Side-chain choices for a nanobody against a putative thioesterase

How does a binder hold on to a surface that is partly oily and partly charged? The site considered here, on a putative thioesterase from Lacipirellulaceae, brings together helices, a short stretch of strand and nearby loops. Covering its nonpolar groups is favorable, but every polar group that loses water in the process needs a new partner. A nanobody has to meet both demands with shapes that its loops can adopt.

Target sequence: MPETTTQTARAALLTDLERLIRAEIPVTEHMDVRVQRRDATGLWVAMPLAPNRNPHATAFAGSLNTLCTVAGWGMTYLLMQEYGLAGTIVIRRSSIKYHEPIETTTVAARCRVVAEVDRSHFVEMLTEKGQAKLDHFVEITGQSEDRPAVLFAGSYVVTAASQG

Starting nanobody: EVQLVESGGGVVQPGGSLRLSCAASGFTSSINVMYWYRQAAGIERELIARIAPLAPPKYVDSVKGRFTISRDNSENTMYLQMNSLRAEDTGLYYCAAQITNYFTSRVYFYWGQGTLVTVSS

A model of the two together, with the target as the first chain:
Amino acid sequence: MPETTTQTARAALLTDLERLIRAEIPVTEHMDVRVQRRDATGLWVAMPLAPNRNPHATAFAGSLNTLCTVAGWGMTYLLMQEYGLAGTIVIRRSSIKYHEPIETTTVAARCRVVAEVDRSHFVEMLTEKGQAKLDHFVEITGQSEDRPAVLFAGSYVVTAASQG
Amino acid sequence: EVQLVESGGGVVQPGGSLRLSCAASGFTSSINVMYWYRQAAGIERELIARIAPLAPPKYVDSVKGRFTISRDNSENTMYLQMNSLRAEDTGLYYCAAQITNYFTSRVYFYWGQGTLVTVSS
Repeated sequence: MPETTTQTARAALLTDLERLIRAEIPVTEHMDVRVQRRDATGLWVAMPLAPNRNPHATAFAGSLNTLCTVAGWGMTYLLMQEYGLAGTIVIRRSSIKYHEPIETTTVAARCRVVAEVDRSHFVEMLTEKGQAKLDHFVEITGQSEDRPAVLFAGSYVVTAASQG
Repeated sequence: EVQLVESGGGVVQPGGSLRLSCAASGFTSSINVMYWYRQAAGIERELIARIAPLAPPKYVDSVKGRFTISRDNSENTMYLQMNSLRAEDTGLYYCAAQITNYFTSRVYFYWGQGTLVTVSS
């Protein structure tokens, strides 16, 4: 029964994350961004193709970048909530590679899991120094088996909050 | 409407036990940290325990080994198991909940009304 309670808590965090993203970043509402799930492979966020298409009826590169950025932000948010930390999450820099056009009705991005050592270091630095960096890698699967259709890397900086 | 409701307070003999509960309702954001505070007469409110979903619980030294905080995240309910109670544990026990805005970094605390614990000889 402990695993069921933990799953319920994680599901509630994902629902809150989706609501927060769409409320605080209005363009994501227009893109219809959804938080799908968190599993052993990472955090999954998605958007439909239709409002995010380019003139060629594939996914607009700006929407792909936004989806990946939000996935990394979302992963940082989940870690902050799970460790009871407070602060401001800001992306500092990113790079993105577009290897294949995306034509699927739903466009799904996966932010890779954060290794235990990186999570521990992030918590330590934020707690002890008041600021910490976390790198996220986000991918969108395409038709090729040997590389993702989109590969995103982002550096996110968290600055600790003062107590209210 | 946001609400924290404590229960389980009462009168107990020294060496006895009590289990406090705090039920949270009406929150539209996930509560990331919950706390127990206590206040004895004439003394400032003291943080005694805190719990987050993944971090180990933390306690003030005076209650370590005697009190255990736990949290049922599915119900947004927190508990405080108090064992080996002493006269100095007498006071009003408050539940608190923390929500953080990760865009502005503001931290908001919400408080219950308290439940009285009396350890009488």

Residues are numbered sequentially along each chain, not by an antibody scheme, and CDR1, CDR2 and CDR3 are the nanobody's variable loops. All structures and binding outcomes here are computed rather than measured. Each variant is made from the best design so far and compared with it, beginning with the starting design, which has no reliably modelled position on the target.

1. Q: What does F103W, which enlarges an aromatic ring in the binder's CDR3, do to binding? A: It is predicted to be deleterious. Tryptophan offers more surface than phenylalanine and adds a hydrogen-bond donor, but it also needs more room. Neither version can be placed on the target with confidence, so no particular contact can be blamed.

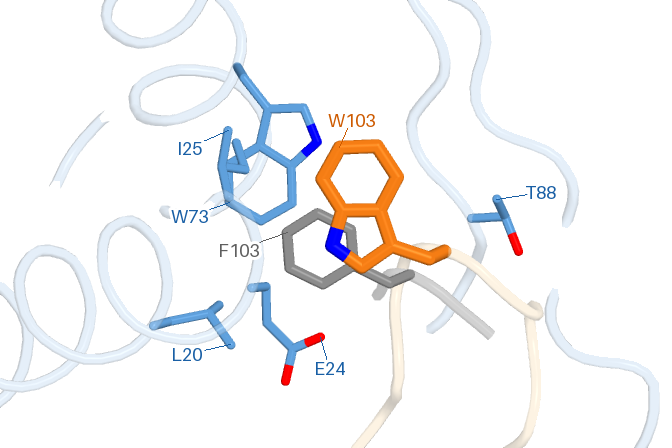
The F103W edit, with the old side chain in gray, the new one in orange, and target residues Leu20, Glu24, Ile25, Trp73 and Thr88 in blue. The close-ups each come from a single predicted structure, whose polar contacts are dashed; the discussion ignores those that don't recur across predictions.

2. Q: How does F103Y fare at the same position? A: This edit is expected to reduce affinity. Tyrosine adds only a hydroxyl, and the binding geometry stays uncertain. Both replacements are larger and more polar than Phe103, which may suggest a preference for a plain hydrocarbon ring.

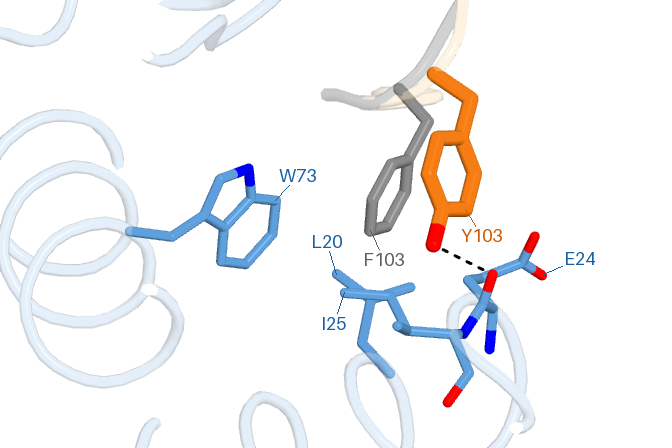
F103Y is shown with target residues Leu20, Glu24, Ile25 and Trp73.

3. Q: What if S29F puts an aromatic ring into CDR1? A: The edit is predicted to diminish binding. A small, easily hydrated serine becomes a large oily group, which generally pays only when it finds a surface to cover. With no dependable complex before or after, the cause remains open.

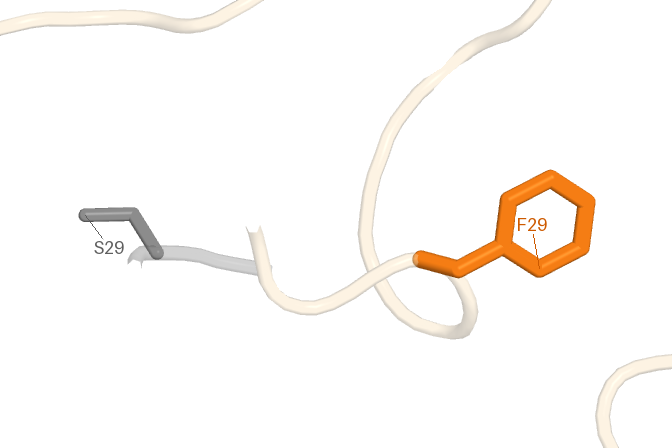
S29F is shown with the old binder laid onto the new pose, and no target residue close enough to draw.

4. Q: And a positive charge there, through S29K? A: This too is predicted to be damaging. Lysine can pair with acidic residues, but the modelled arrangement is too doubtful to establish a salt bridge. The binder keeps Ser29.

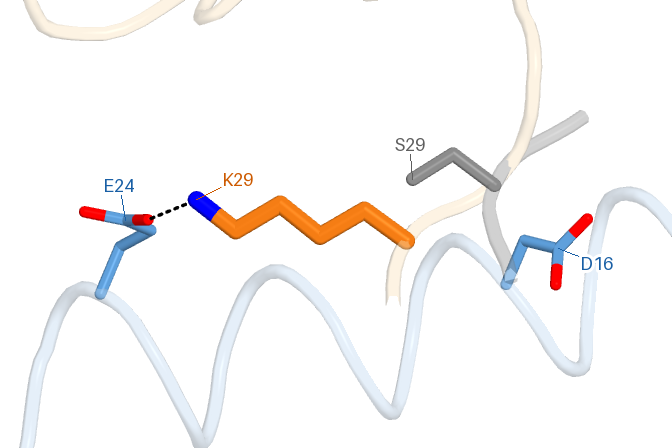
S29K appears alongside target residues Asp16 and Glu24.

5. Q: Further along CDR1, what follows from N32Y? A: Affinity is expected to fall. Asparagine's compact amide can both donate and accept hydrogen bonds, whereas tyrosine carries its polar group at the end of a bulky ring. That difference in reach could matter, although neither design docks convincingly enough to tell.

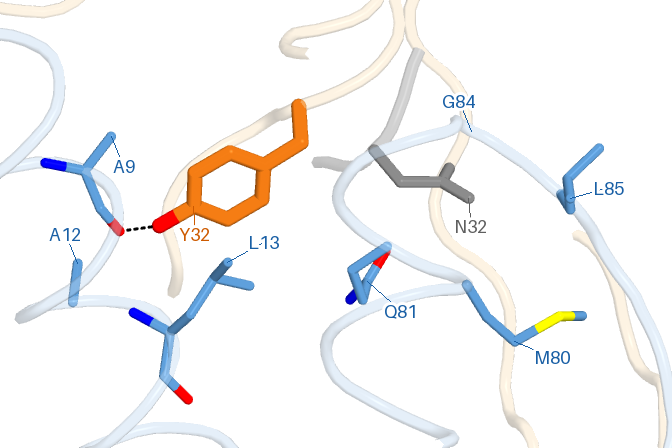
N32Y is drawn among target residues including Ala9, Leu13, Met80, Gln81 and Gly84.

6. Q: What is the effect of T100L in CDR3? A: The prediction is that it diminishes binding. Leucine removes threonine's hydroxyl, lengthens the side chain and moves its branch point away from the backbone. There are no trustworthy contacts to separate these effects.

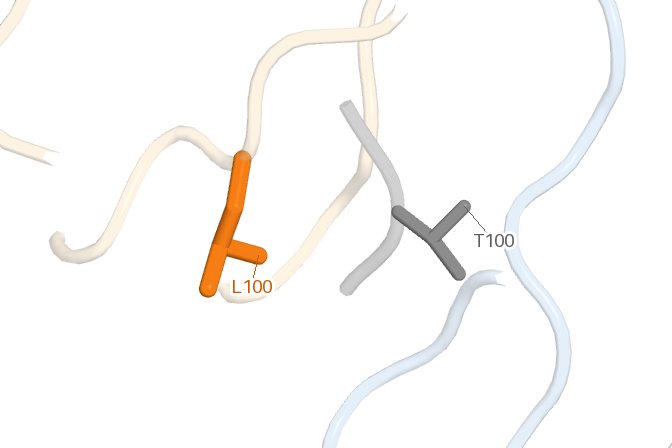
T100L is shown with the old binder superimposed on the new pose, with no target residue near enough to include.

7. Q: Suppose S30H replaces a CDR1 hydroxyl with an imidazole ring? A: The variant is predicted to be deleterious. Both groups can form hydrogen bonds, but histidine needs more space and a different geometry. The binder's placement is still unresolved, so a poorer fit is only a possibility.

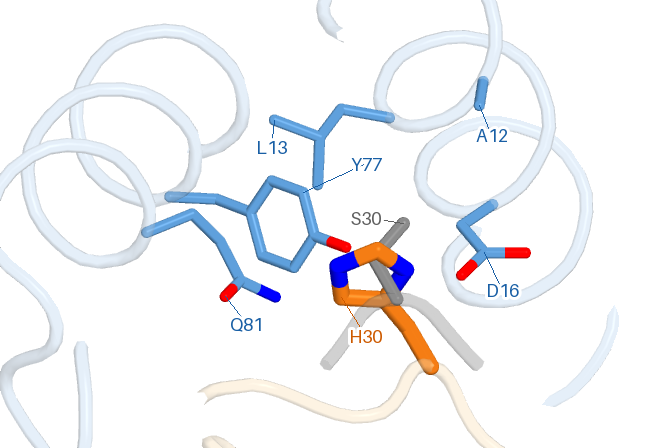
S30H is shown with target residues Ala12, Leu13, Asp16, Tyr77 and Gln81.

8. Q: In CDR2, how does the binder respond to L54Q? A: The edit is expected to reduce affinity. Glutamine is similar to leucine in size, but its amide is more costly to take out of water. A loss of nonpolar character is a plausible reason, though neither model is firm enough to confirm it.

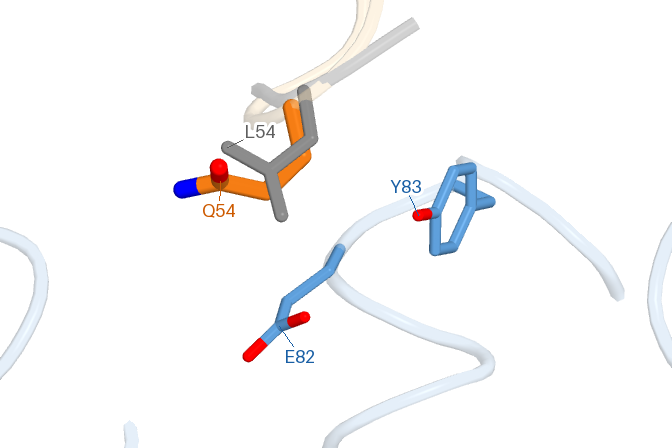
L54Q is drawn with target residues Glu82 and Tyr83.

9. Q: What happens when V33E brings a negative charge into CDR1? A: It is predicted to be damaging. A short hydrophobic side chain becomes a longer carboxylate that needs water or a polar partner. Again no reliable contacts explain the result, and the starting nanobody remains the best design so far.

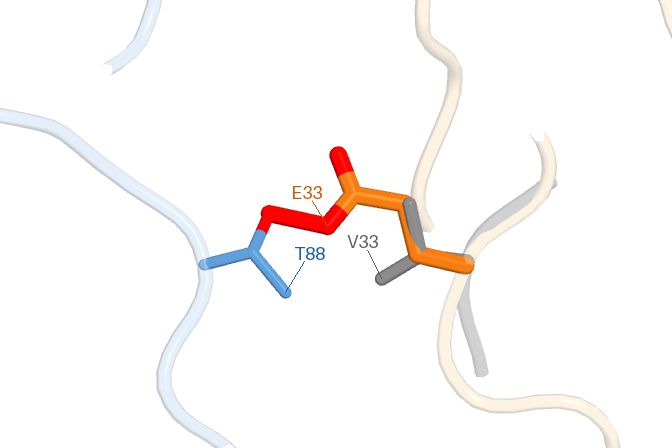
V33E is shown with target residue Thr88, the old binder having been laid onto the new pose.

10. Q: What comes of S105G, which removes a side chain from CDR3? A: It is predicted to boost binding greatly. The serine version has no well-defined placement, whereas this variant does, and the backbone of Gly105 forms a hydrogen bond with Thr88 in the target's strand. Glycine may let the loop approach the strand more closely, or allow a backbone bend that serine disfavors. S105G is carried forward.

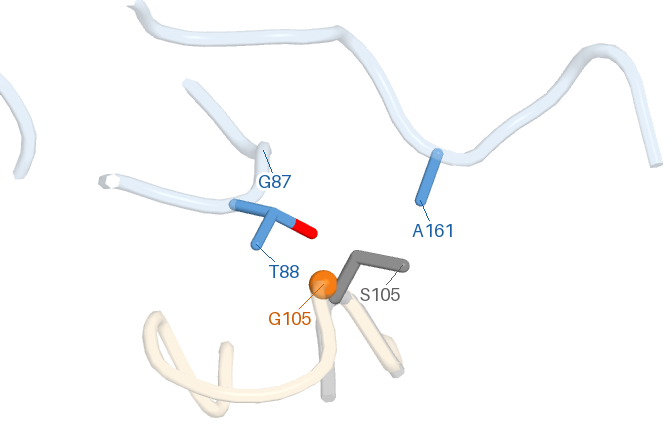
S105G appears with target residues Gly87, Thr88 and Ala161.

11. Q: How does P53L, which exchanges a CDR2 proline for leucine, compare? A: The edit is predicted to be beneficial. Pro53 rests against the target's Glu82. Leu53 keeps that contact, reaches the helical target residues Thr6 and Ala9, and makes a hydrogen bond with Glu82 from main chain to main chain. Leucine extends further than proline and has the backbone NH that proline lacks, so both packing and hydrogen bonding may contribute. P53L joins S105G in the best design so far.

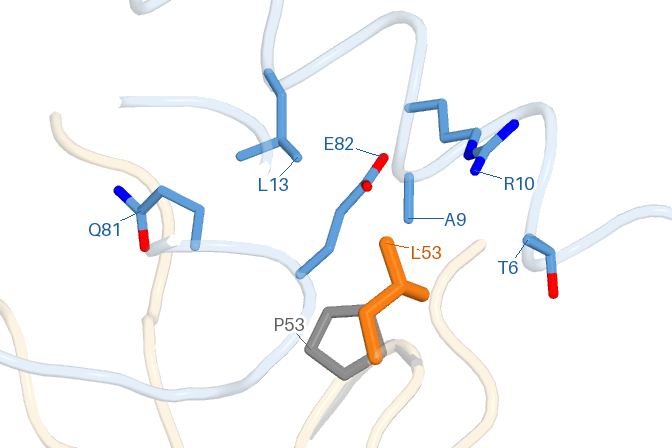
P53L is shown with target residues Thr6, Ala9, Arg10, Leu13, Gln81 and Glu82.

12. Q: Back in CDR1, what does S29H do? A: It is predicted to be neutral. Ser29 only grazes the target's Asp16 and Arg19, and His29 has just a glancing contact with Asp16. The position seems to lie at the rim of the interface, where none of the larger side chains tried offers a modelled advantage. Ser29 stays.

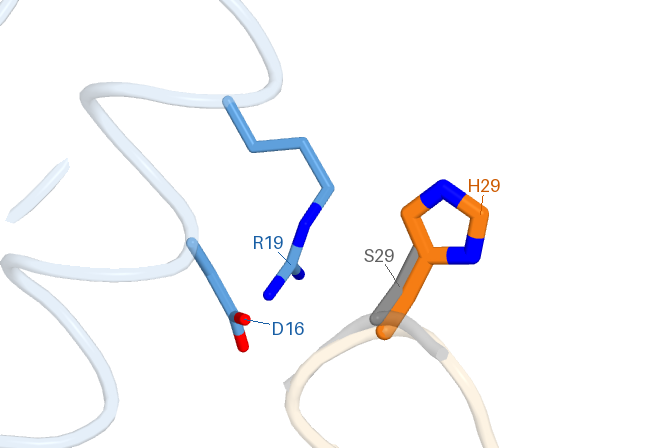
S29H is drawn with target residues Asp16 and Arg19.

13. Q: What if G105F places an aromatic ring in CDR3? A: This is expected to reduce affinity sharply. Gly105 bonds through its backbone to the target's Thr88, but with Phe105 the binder no longer has a credible position on the target. Since serine and phenylalanine both fare far worse than glycine, the likely inference is that this spot lacks room for a side chain or needs glycine's backbone freedom. Gly105 is retained.

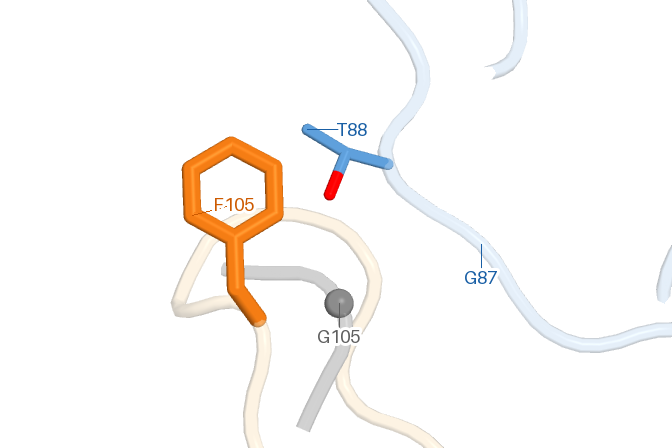
G105F is shown with target residues Gly87 and Thr88, with the variant laid onto the earlier design's pose.

14. Q: What does T100V, a swap of hydroxyl for methyl in CDR3, change? A: It is expected to enhance affinity. Thr100 and Val100 both sit against the target's Ala86, and elsewhere the binder's Asn32 gains a hydrogen bond to the backbone of the target's Met80. Valine keeps threonine's branched shape while offering alanine a wholly nonpolar neighbor, which may also help CDR1 settle. Leucine's predicted loss here suggests that shape matters too, although it comes from a design without the other two edits. T100V is carried forward.

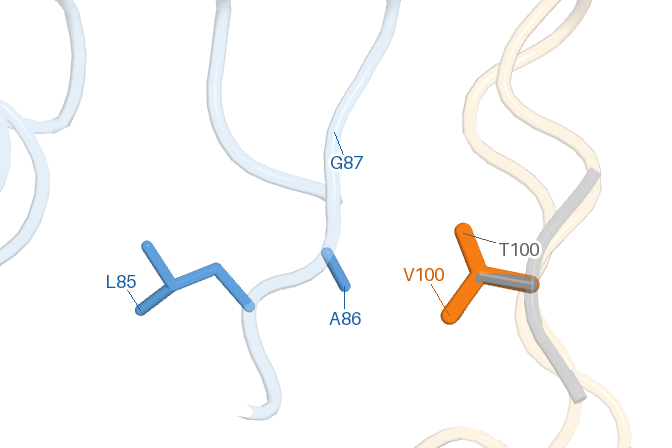
T100V appears with target residues Leu85, Ala86 and Gly87.

15. Q: How does V107I, which adds one carbon to a CDR3 side chain, affect the design? A: It is predicted to be tolerated, with binding about the same. Val107 lightly brushes the target's Ala86, Ala161 and Gln163, while Ile107 lies more snugly against the two alanines and no longer touches Gln163. The closer packing brings no clear gain, and the contacts do not explain why. Val107 is kept.

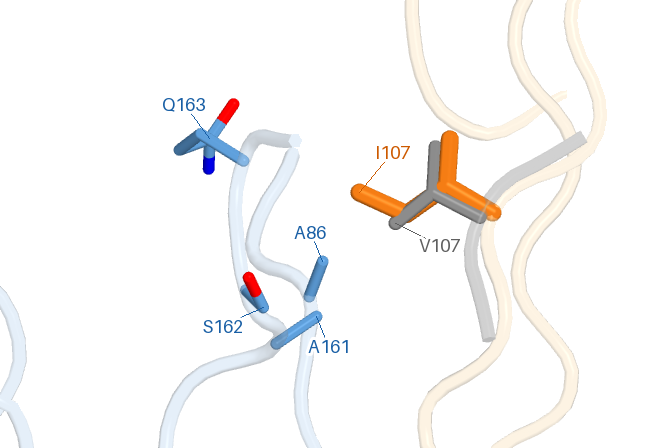
V107I is shown with target residues Ala86, Ala161, Ser162 and Gln163.

The best design overall is variant 14, which combines P53L, T100V and S105G. It is predicted to bind far better than the starting nanobody, and its interface is modelled with confidence.

Final nanobody: EVQLVESGGGVVQPGGSLRLSCAASGFTSSINVMYWYRQAAGIERELIARIALLAPPKYVDSVKGRFTISRDNSENTMYLQMNSLRAEDTGLYYCAAQIVNYFTGRVYFYWGQGTLVTVSS

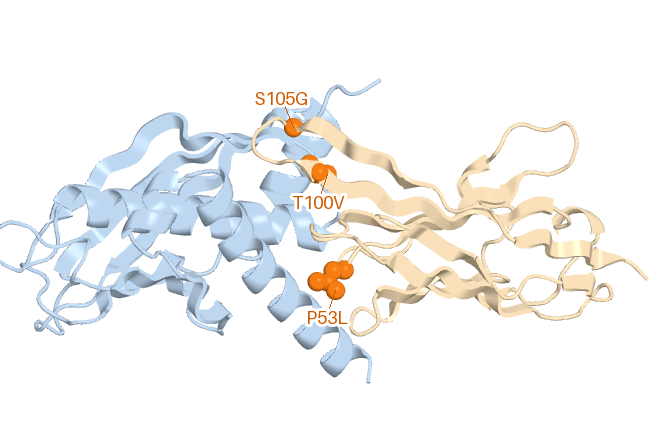
The whole final complex, with the target in pale blue, the binder in pale orange, and the side chains that differ from the start as orange spheres.

What, then, does this target want from a binder? In CDR3, the predictions favor aromatic side chains against the target's helices and a backbone that can bond to its strand. The binder's Phe103 covers target residues Leu20, Glu24, Ile25 and Trp73. Its neighbor Tyr102 nestles among the target's Trp73, Tyr77, Met80, Gln81 and Ile89, and hydrogen-bonds to the backbones of Leu85 and Ile89. The binder's Thr104 and Gly105 both bond through their backbones to the target's Thr88, with glycine strongly preferred at 105. Position 100 is best served by a compact, nonpolar valine against the target's Ala86.

In CDR2, the predictions favor nonpolar side chains and an available backbone. The binder's Leu53 contacts the target's Ala9 and Glu82, and its Ala52, Leu54 and Ala55 gather on the target's Tyr83. Both leucines also form main-chain hydrogen bonds with Glu82. Nearby, the binder's Arg50 bonds to the backbone of the target's Gly84, and its framework residue Asn73 leans on the target's Thr5 and Ala9.

In CDR1, small residues are favored. The binder's Ser30 hydrogen-bonds to the target's Asp16, its Asn32 bonds to the target's Gln81 and the backbones of Met80 and Leu85, and its Val33 rests on the target's Gly84.

Above all, the predictions argue against a side chain at binder position 105. They also disfavor proline at 53 and show no gain from extra bulk at 29 or 107. More tentatively, because those variants lack reliable structures, they advise against larger rings at 103, bulky residues at 30 and 32, leucine at 100, a polar amide at 54 and a negative charge at 33.